# Antibody Fv variants against the glutamine synthetase beta-grasp domain

The target is the beta-grasp domain of cytosolic glutamine synthetase from *Chlamydomonas reinhardtii*.

Target sequence: GKICAEYVWIGGSMHDVRSKSRTLSTIPTKPEDLPHWNYDGSSTGQAPGHDSEVYLIPRSIFKDPFRGGDNILVMCDCYEPPK

Starting Fv, numbered sequentially along each chain: VH: EVQLVQSGAEVKKPGSSVKVSCKASGGNFLILFISWVRQAPGQGLEWMGAILKIIDRANYAQKFQGRVTITADESTSTAYMELSSLRSEDTAVYYCARMDIDNNPGDYWGQGTLVTVSS VL: NFMLTQPHSVSESPGKTVTISCTRSSGSIRKNDVQWYQQRPGSAPTTVIYENSKRPSGVPDRFSGSIDSSSNSASLTISGLKTEDEADYYCQSHDNSLQEEVFGGGTKLTVL

The predicted pose of the binder on its target:
Amino acid sequence: GKICAEYVWIGGSMHDVRSKSRTLSTIPTKPEDLPHWNYDGSSTGQAPGHDSEVYLIPRSIFKDPFRGGDNILVMCDCYEPPK
Amino acid sequence: EVQLVQSGAEVKKPGSSVKVSCKASGGNFLILFISWVRQAPGQGLEWMGAILKIIDRANYAQKFQGRVTITADESTSTAYMELSSLRSEDTAVYYCARMDIDNNPGDYWGQGTLVTVSS
Amino acid sequence: NFMLTQPHSVSESPGKTVTISCTRSSGSIRKNDVQWYQQRPGSAPTTVIYENSKRPSGVPDRFSGSIDSSSNSASLTISGLKTEDEADYYCQSHDNSLQEEVFGGGTKLTVL
Repeated sequence: GKICAEYVWIGGSMHDVRSKSRTLSTIPTKPEDLPHWNYDGSSTGQAPGHDSEVYLIPRSIFKDPFRGGDNILVMCDCYEPPK
Repeated sequence: EVQLVQSGAEVKKPGSSVKVSCKASGGNFLILFISWVRQAPGQGLEWMGAILKIIDRANYAQKFQGRVTITADESTSTAYMELSSLRSEDTAVYYCARMDIDNNPGDYWGQGTLVTVSS
Repeated sequence: NFMLTQPHSVSESPGKTVTISCTRSSGSIRKNDVQWYQQRPGSAPTTVIYENSKRPSGVPDRFSGSIDSSSNSASLTISGLKTEDEADYYCQSHDNSLQEEVFGGGTKLTVL
């Protein structure tokens, strides 16, 4: 059935690796199959204040060696939305 | 093609620590899942822990939690395993190995590092 | 958390076929892929089977791997046995709940 996809990105500083996980009902085979996501950029300093949403765009898929099974890691780019 | 080369053999006293290095060449170090596995004389293989640098995460087998620290330096493409509070039963060959993150089983084990703990 | 159980030793004559079992104590053997490693005396292990049944480049096709859900086990089969196949063999799989790798106890193969 379901798998865990851990979206991974670089936060506000160069060494700030961040992640969050979501459940998918199908196993994606390429990054284009994955939903775009977002996070609150105020916690990382990337988009402080109001309008703090930062978008996560999947770029690469890897097996998750820690969770195992069909679970995946998703390497993402991030960007601030246009204002 | 990934190659793993480990540091040389060490002789240690009980109560001390050892730090074994594992230099990777070939491949992309950030996406290498580097495991540490040991083998006591005449015994089987025992997984100690692993690191994946791209997500900056290391996990440790429950048996070694609190005594083992696994780190990596991407600038030198080198992983390290440090085992503290050594005792005679820690005498073993310690291997680094690339295990199971992609479908390329040509990834290899390091040559092994003998650590002897004796008084 | 589970254990992988292998026979302590097996033996067979050159040219014959041997099968080494690897039985998972709890949870399904299908939950995670099973790897098999060959270790000759004094050497580092090498992979002979990954993802249950696949062979790395350079491993002869007389090595094969399989999964049996009814016995909850994996098997390594070596046909056309050669004296160079004499080694220790370990199965390995991932424990999702502990996030650890689990090795079987190892099987010493003797080619008589």

All structures and binding effects described here are predictions, and none is an experimental measurement.

## CDR-H2 and CDR-L3

Trial 1 makes heavy-chain Arg57Val in CDR-H2, and the variant is predicted to bind more weakly than the starting design. The arginine forms a salt bridge with target Glu6 and rests against target Phe66, close to the like charge of target Arg67. Valine keeps only the Phe66 contact. A short, branched, nonpolar side chain may be a poor fit between these charged neighbours, and arginine stays.

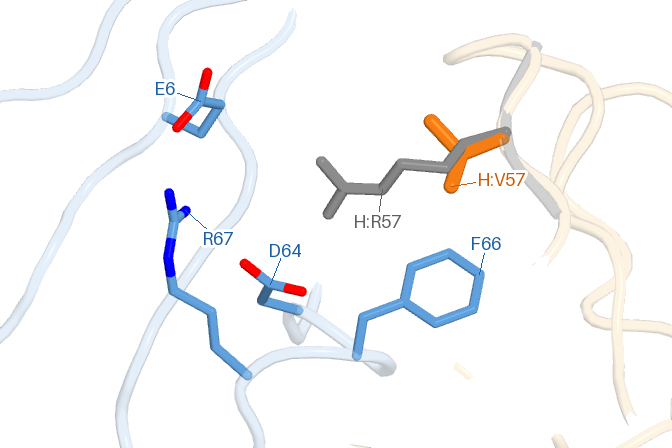
Heavy-chain Arg57Val, with the old side chain in gray, the new one in orange, and target Glu6, Asp64, Phe66 and Arg67 in blue. These views use one predicted model apiece and draw its polar contacts as dashes; the description keeps to bonds found in a majority of the models.

In trial 2, heavy-chain Ile55Leu is expected to enhance affinity, and it is carried forward. Isoleucine touches target Val8 and Leu73 on the strands and Phe66 in a loop, while leucine keeps only the strand contacts. The two isomers branch at different carbons, so the gain may come from a shape better suited to this hydrophobic patch.

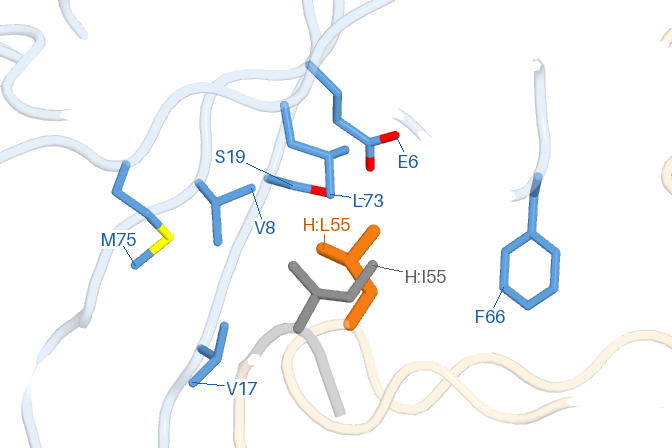
Heavy-chain Ile55Leu among target residues including Val8, Phe66 and Leu73.

Trial 3, light-chain Asn96Ser in CDR-L3, leaves predicted affinity about level with the best design so far and is not kept. Asparagine lies against target Gly68, whereas serine hydrogen-bonds to the backbone of target Arg67. Either small polar side chain seems to suit this stretch of loop.

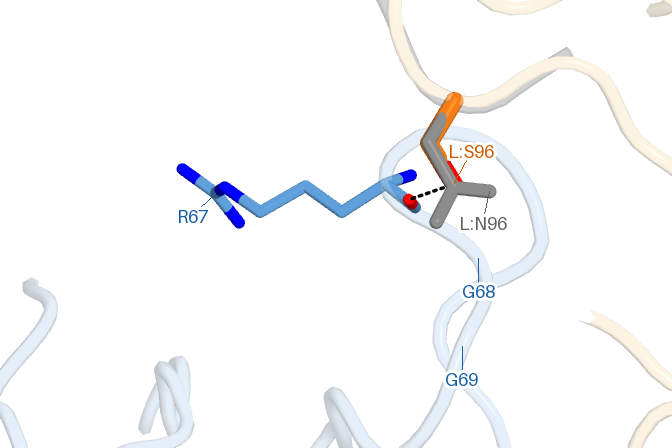
Light-chain Asn96Ser beside target Arg67, Gly68 and Gly69.

With heavy-chain Ile54Leu in trial 4, predicted affinity is higher. Isoleucine meets only target Met75, while leucine also reaches target Phe62, and neighbouring heavy-chain Leu55 regains contact with target Phe66. CDR-H2 appears to cover the nonpolar surface more fully. The best design so far now carries both leucines.

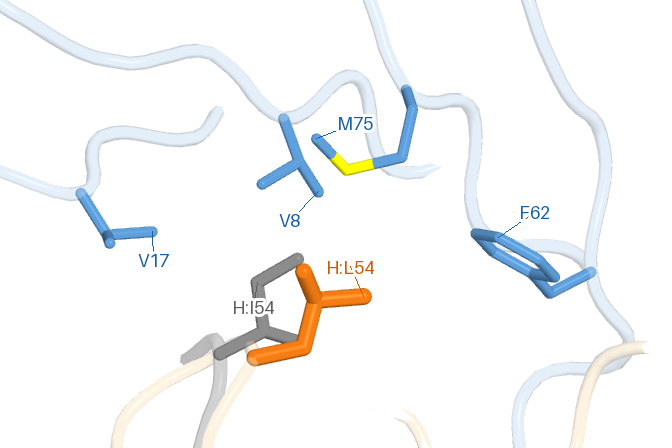
Heavy-chain Ile54Leu with target Val8, Val17, Phe62 and Met75.

## The heavy chain around target Phe62, Pro65 and Phe66

Trial 5 puts heavy-chain Asp102Val into CDR-H3, with little change in predicted affinity. Both side chains lean on target Phe62, and heavy-chain Leu52 loses its contact with target Pro65. A nonpolar group beside the aromatic ring brings no evident net benefit, so aspartate remains.

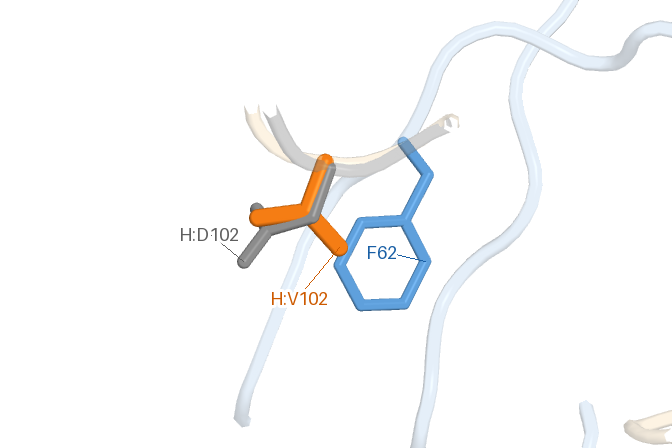
Heavy-chain Asp102Val next to target Phe62.

Trial 6, heavy-chain Phe33Tyr + Leu55Ile, is expected to reduce affinity and is dropped. The ring at position 33, in CDR-H1, still sits on target Pro65 and Phe66, and position 55 still meets target Val8, Phe66 and Leu73. These unchanged partners do not explain the loss. Returning to isoleucine undoes trial 2 and plausibly contributes, but this pair does not separate the two effects.

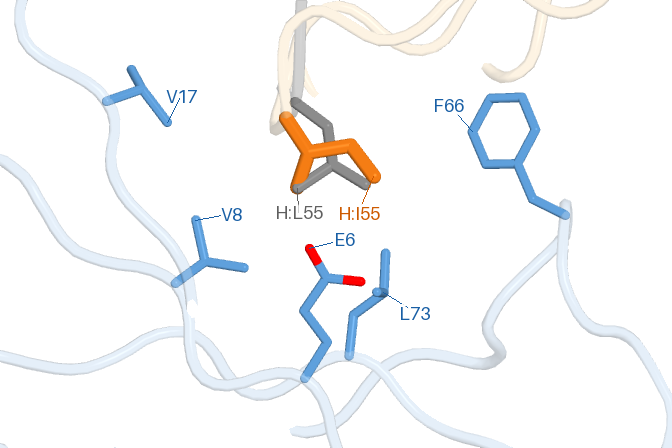
Heavy-chain Leu55Ile with target residues including Val8, Phe66 and Leu73.

Trial 7 tests heavy-chain Phe33Tyr alone, and predicted affinity is probably lower. Tyrosine retains the contacts with target Pro65 and Phe66, and heavy-chain Asn103 even gains a hydrogen bond to target Lys63. If there is a penalty, it may come from placing a hydroxyl in nonpolar surroundings with no partner on the target. Phenylalanine is retained.

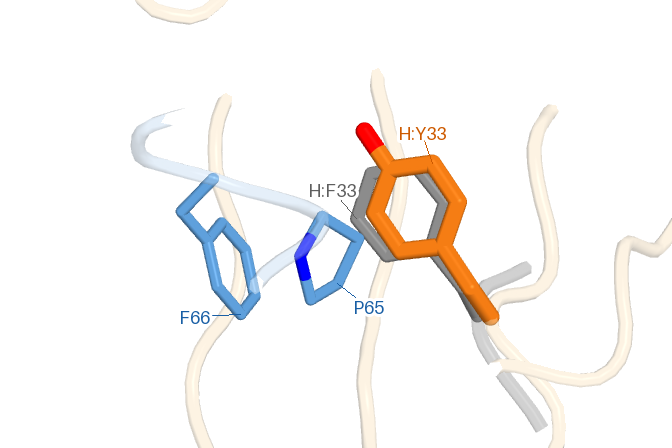
Heavy-chain Phe33Tyr against target Pro65 and Phe66.

Heavy-chain Phe33Tyr + Asp102Ile, in trial 8, also probably lowers predicted affinity and is not kept. Tyrosine has the same partners as before, and isoleucine touches target Phe62 as aspartate does, although heavy-chain Ile101 loses that contact. The result resembles tyrosine alone, suggesting that a hydrophobic residue at 102 offers little compensation.

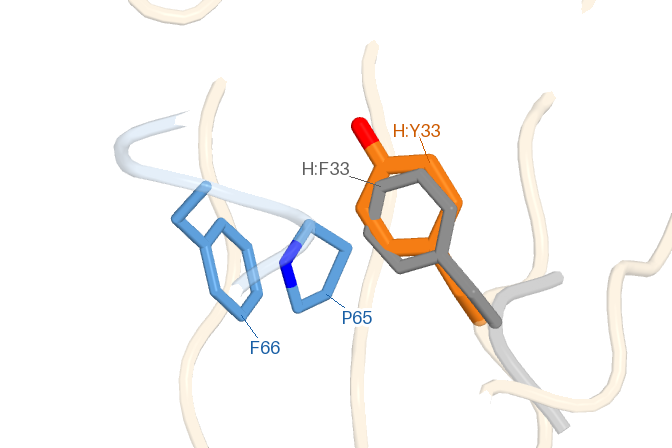
The heavy-chain Phe33Tyr mutation of this pair, with target Pro65 and Phe66.

## Both chains along target Lys63 to Gly69

Trial 9 introduces light-chain Gln99Met in CDR-L3, which is predicted to bind more weakly. Glutamine lies against target Phe66, and methionine adds a contact with target Arg67. Meanwhile, heavy-chain Leu55 parts from target Phe66 and light-chain His94 from target Gly68. The neutral polar amide may seat this loop better than a thioether does, and glutamine stays.

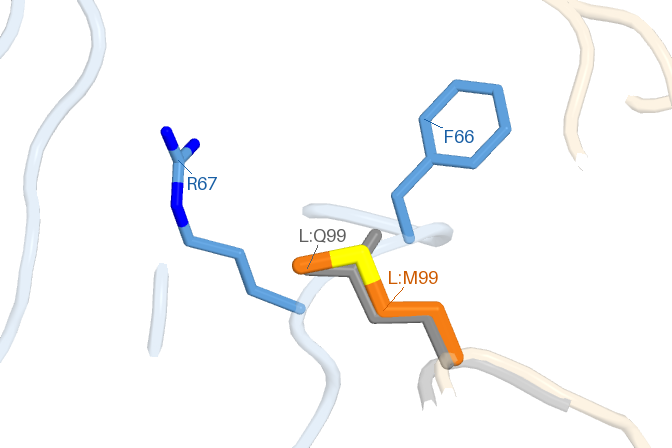
Light-chain Gln99Met beside target Phe66 and Arg67.

In trial 10, heavy-chain Arg57Trp gives much lower predicted affinity and is discarded. Arginine spans target Glu6 and Phe66, but the tryptophan variant cannot be placed reliably on the target, so its contacts cannot be interpreted. One possibility is that the rigid indole is too bulky for a space that accepts a flexible arginine.

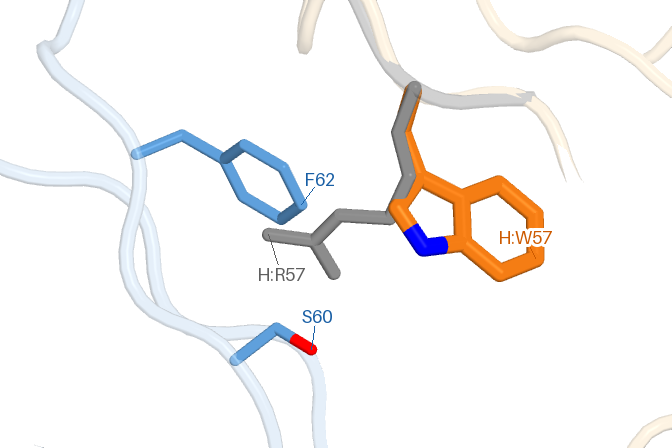
Heavy-chain Arg57Trp with target Ser60 and Phe62, the previous binder superimposed on the variant's pose.

Trial 11, light-chain Glu51Gln in CDR-L2, is predicted to bind about as tightly as the best design so far. Acid and amide alike only graze target Lys63 in these models, which may be why removing the charge matters little. Glutamate is retained.

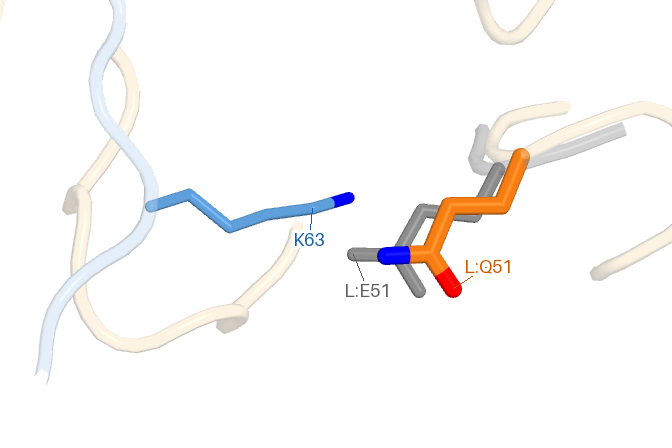
Light-chain Glu51Gln near target Lys63.

Trial 12 combines heavy-chain Arg57Val + light-chain Asn96Glu and is expected to reduce affinity sharply. Valine again gives up the salt bridge to target Glu6. Glutamate keeps the contact with target Gly68 and hydrogen-bonds to the backbone of target Gly69, but light-chain Asn32 loses its own bond there. Trial 1 suggests that valine accounts for some of the loss, while the glutamate is untested alone. Neither is carried forward.

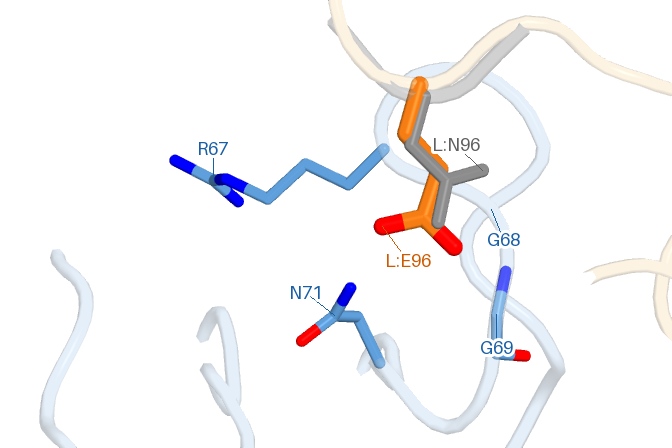
Light-chain Asn96Glu with target Arg67, Gly68, Gly69 and Asn71.

For trial 13, light-chain Glu101Ala in CDR-L3, predicted affinity is lower, so glutamate stays. It only brushes target Pro65, and alanine makes no lasting contact with the target. So slight a contact hardly explains the result. The glutamate may instead help hold the binder's own loops in position.

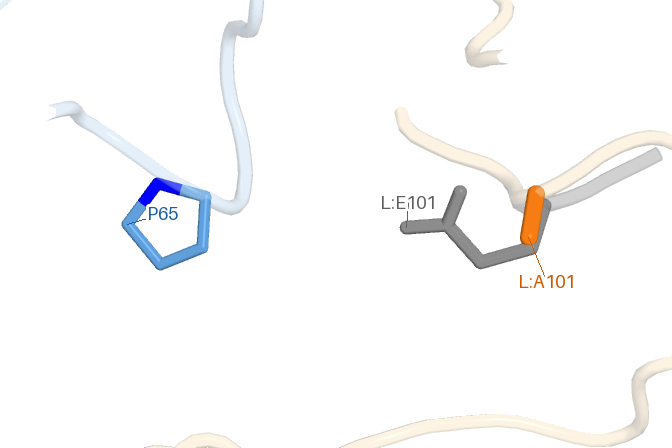
Light-chain Glu101Ala near target Pro65.

## The hydrophobic face around target Phe62 and Phe66

Trial 14, heavy-chain Leu52Asn + Leu54Ile, is predicted to bind far more weakly and is dropped. Leu52 normally covers target Pro65 and Phe66, and Leu54 covers target Phe62 and Met75. The variant's placement is too uncertain to assign new contacts. It reverses trial 4 and puts a polar amide where a leucine meets nonpolar rings, and either or both could contribute.

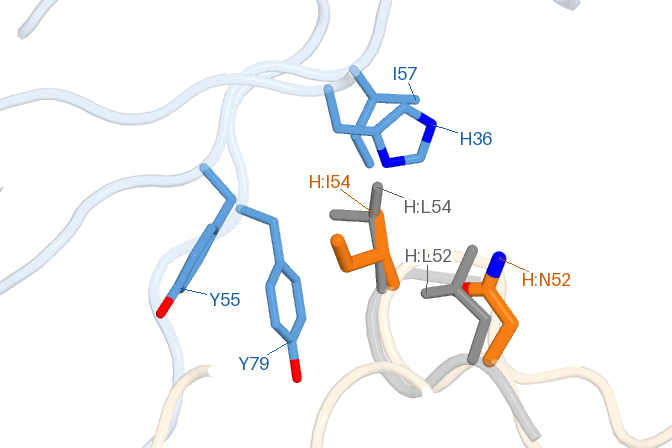
Heavy-chain Leu52Asn + Leu54Ile with target His36, Tyr55, Ile57 and Tyr79, the previous binder superimposed on the variant's pose.

Heavy-chain Leu55Tyr + Ile101Tyr, in trial 15, is expected to reduce affinity greatly. The leucine fits against target Val8, Phe66 and Leu73, and the isoleucine against target Phe62 and Pro65. With the tyrosines, no dependable binding geometry emerges. Large rings may crowd sites suited to aliphatic side chains, though neither mutation is isolated. Both are discarded.

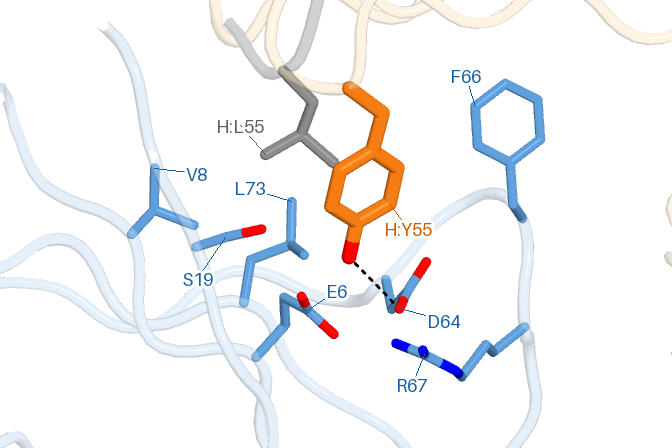
Heavy-chain Leu55Tyr among target residues including Val8, Phe66 and Leu73.

Trial 16 makes light-chain Gln99Asp, and predicted affinity is far lower. Where glutamine rests on target Phe66, the shorter aspartate hardly reaches it or target Arg67. Heavy-chain Leu55 and light-chain His94 also stop packing against that phenylalanine. Together with the methionine result, this suggests that both the length and the neutral amide of glutamine matter, and it is retained.

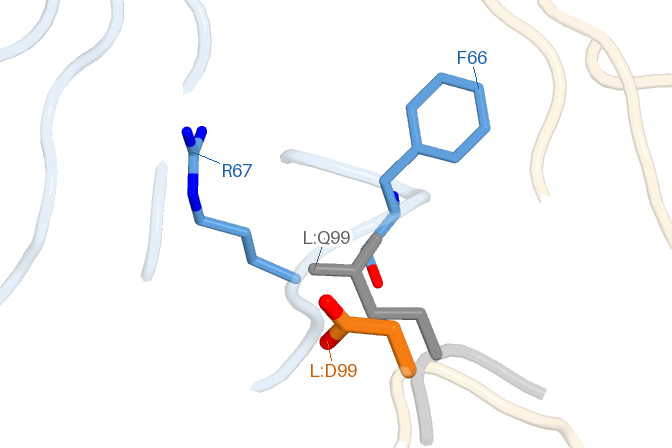
Light-chain Gln99Asp beside target Phe66 and Arg67.

In trial 17, heavy-chain Ile31Phe + Met99Arg is predicted to bind more tightly and becomes the best design so far. In CDR-H1, phenylalanine takes over isoleucine's contact with target Phe62, possibly adding favorable ring-to-ring packing. In CDR-H3, methionine only skims target Pro65 and arginine has no persistent target contact, so any effect there may be indirect. The gain cannot be assigned to either mutation alone.

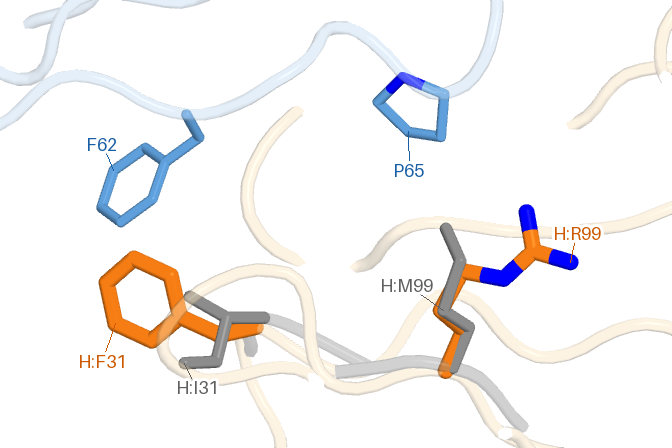
Heavy-chain Ile31Phe + Met99Arg with target Phe62 and Pro65.

## Polar contacts at target Gly69 and Glu6

Trial 18, light-chain Asn32Gln in CDR-L1, leaves predicted affinity essentially unchanged and is not kept. Both amides hydrogen-bond to the backbone of target Gly69. Light-chain His94 shifts its packing from target Phe66 to Arg67, so the interface seems able to adjust to the extra methylene.

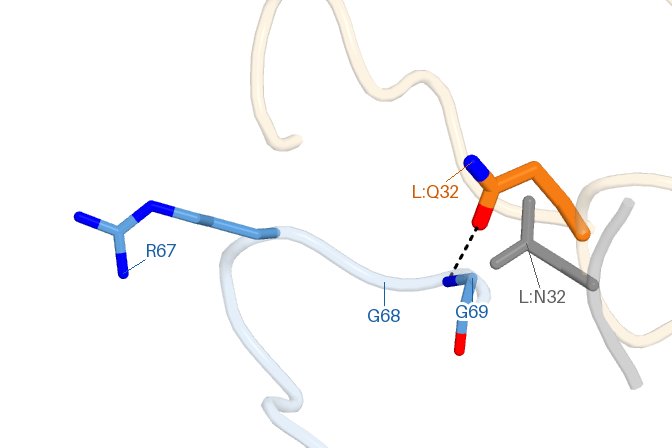
Light-chain Asn32Gln with target Arg67, Gly68 and Gly69.

With heavy-chain Arg57His in trial 19, predicted affinity is about the same, and arginine stays. Histidine keeps the contact with target Phe66 but lacks the salt bridge to target Glu6, and light-chain Glu51 loses a salt bridge it has by now formed with target Lys63. Relief of the repulsion from target Arg67 may compensate, as may new contacts from heavy-chain Phe31 to target Met75 and heavy-chain Leu54 to target Val8. The Glu6 bridge therefore appears dispensable in this background.

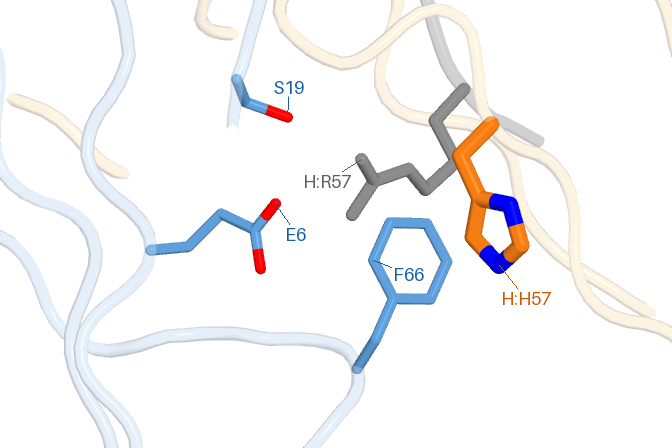
Heavy-chain Arg57His with target Glu6, Ser19 and Phe66.

## The whole interface

The overall best design comes from trial 17 and carries heavy-chain Ile31Phe + Ile54Leu + Ile55Leu + Met99Arg, with the light chain unchanged. It is predicted to bind far more tightly than the starting design, and its interface is modelled with confidence.

Final Fv: VH: EVQLVQSGAEVKKPGSSVKVSCKASGGNFLFLFISWVRQAPGQGLEWMGAILKLLDRANYAQKFQGRVTITADESTSTAYMELSSLRSEDTAVYYCARRDIDNNPGDYWGQGTLVTVSS VL: NFMLTQPHSVSESPGKTVTISCTRSSGSIRKNDVQWYQQRPGSAPTTVIYENSKRPSGVPDRFSGSIDSSSNSASLTISGLKTEDEADYYCQSHDNSLQEEVFGGGTKLTVL

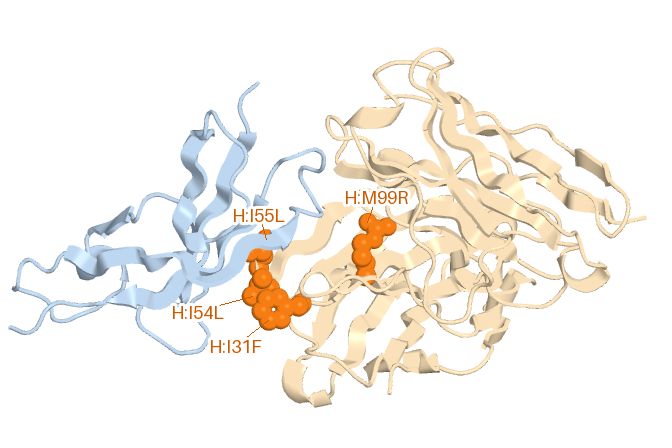
The final complex, with the target in pale blue, the binder in pale orange, and side chains that differ from the start as orange spheres.

The predictions favor a closely fitted hydrophobic heavy-chain surface over target Phe62, Pro65 and Phe66 and the nearby strand residues Val8, Leu73 and Met75. Leucine is preferred to isoleucine at heavy-chain 54 and 55, and phenylalanine probably to tyrosine at 33. Heavy-chain Leu52 and Ile101 complete this surface, and Phe31 is favored when paired with Arg99. Heavy-chain 57 accepts arginine or histidine, both polar residues able to lie against target Phe66.

On the light chain, the predictions favor keeping Gln99 against target Phe66 and Glu101 near target Pro65. Light-chain His94 and an amide at 32 supply hydrogen bonds to the target loop's backbone, and light-chain Asp33 pairs with target Lys63, although His94 and Asp33 are never varied. Light-chain Asn96Ser and Glu51Gln and heavy-chain Asp102Val are tolerated without predicted gain.

The substitutions to avoid are valine or tryptophan at heavy-chain 57, methionine or aspartate at light-chain 99, and alanine at light-chain 101. Asparagine at heavy-chain 52, tyrosines at heavy-chain 55 and 101, and glutamate at light-chain 96 are also suspect, though each is seen only in combination. Overall, the predictions reward side-chain shape that matches the target's nonpolar patch more consistently than added bulk or extra hydrogen bonds.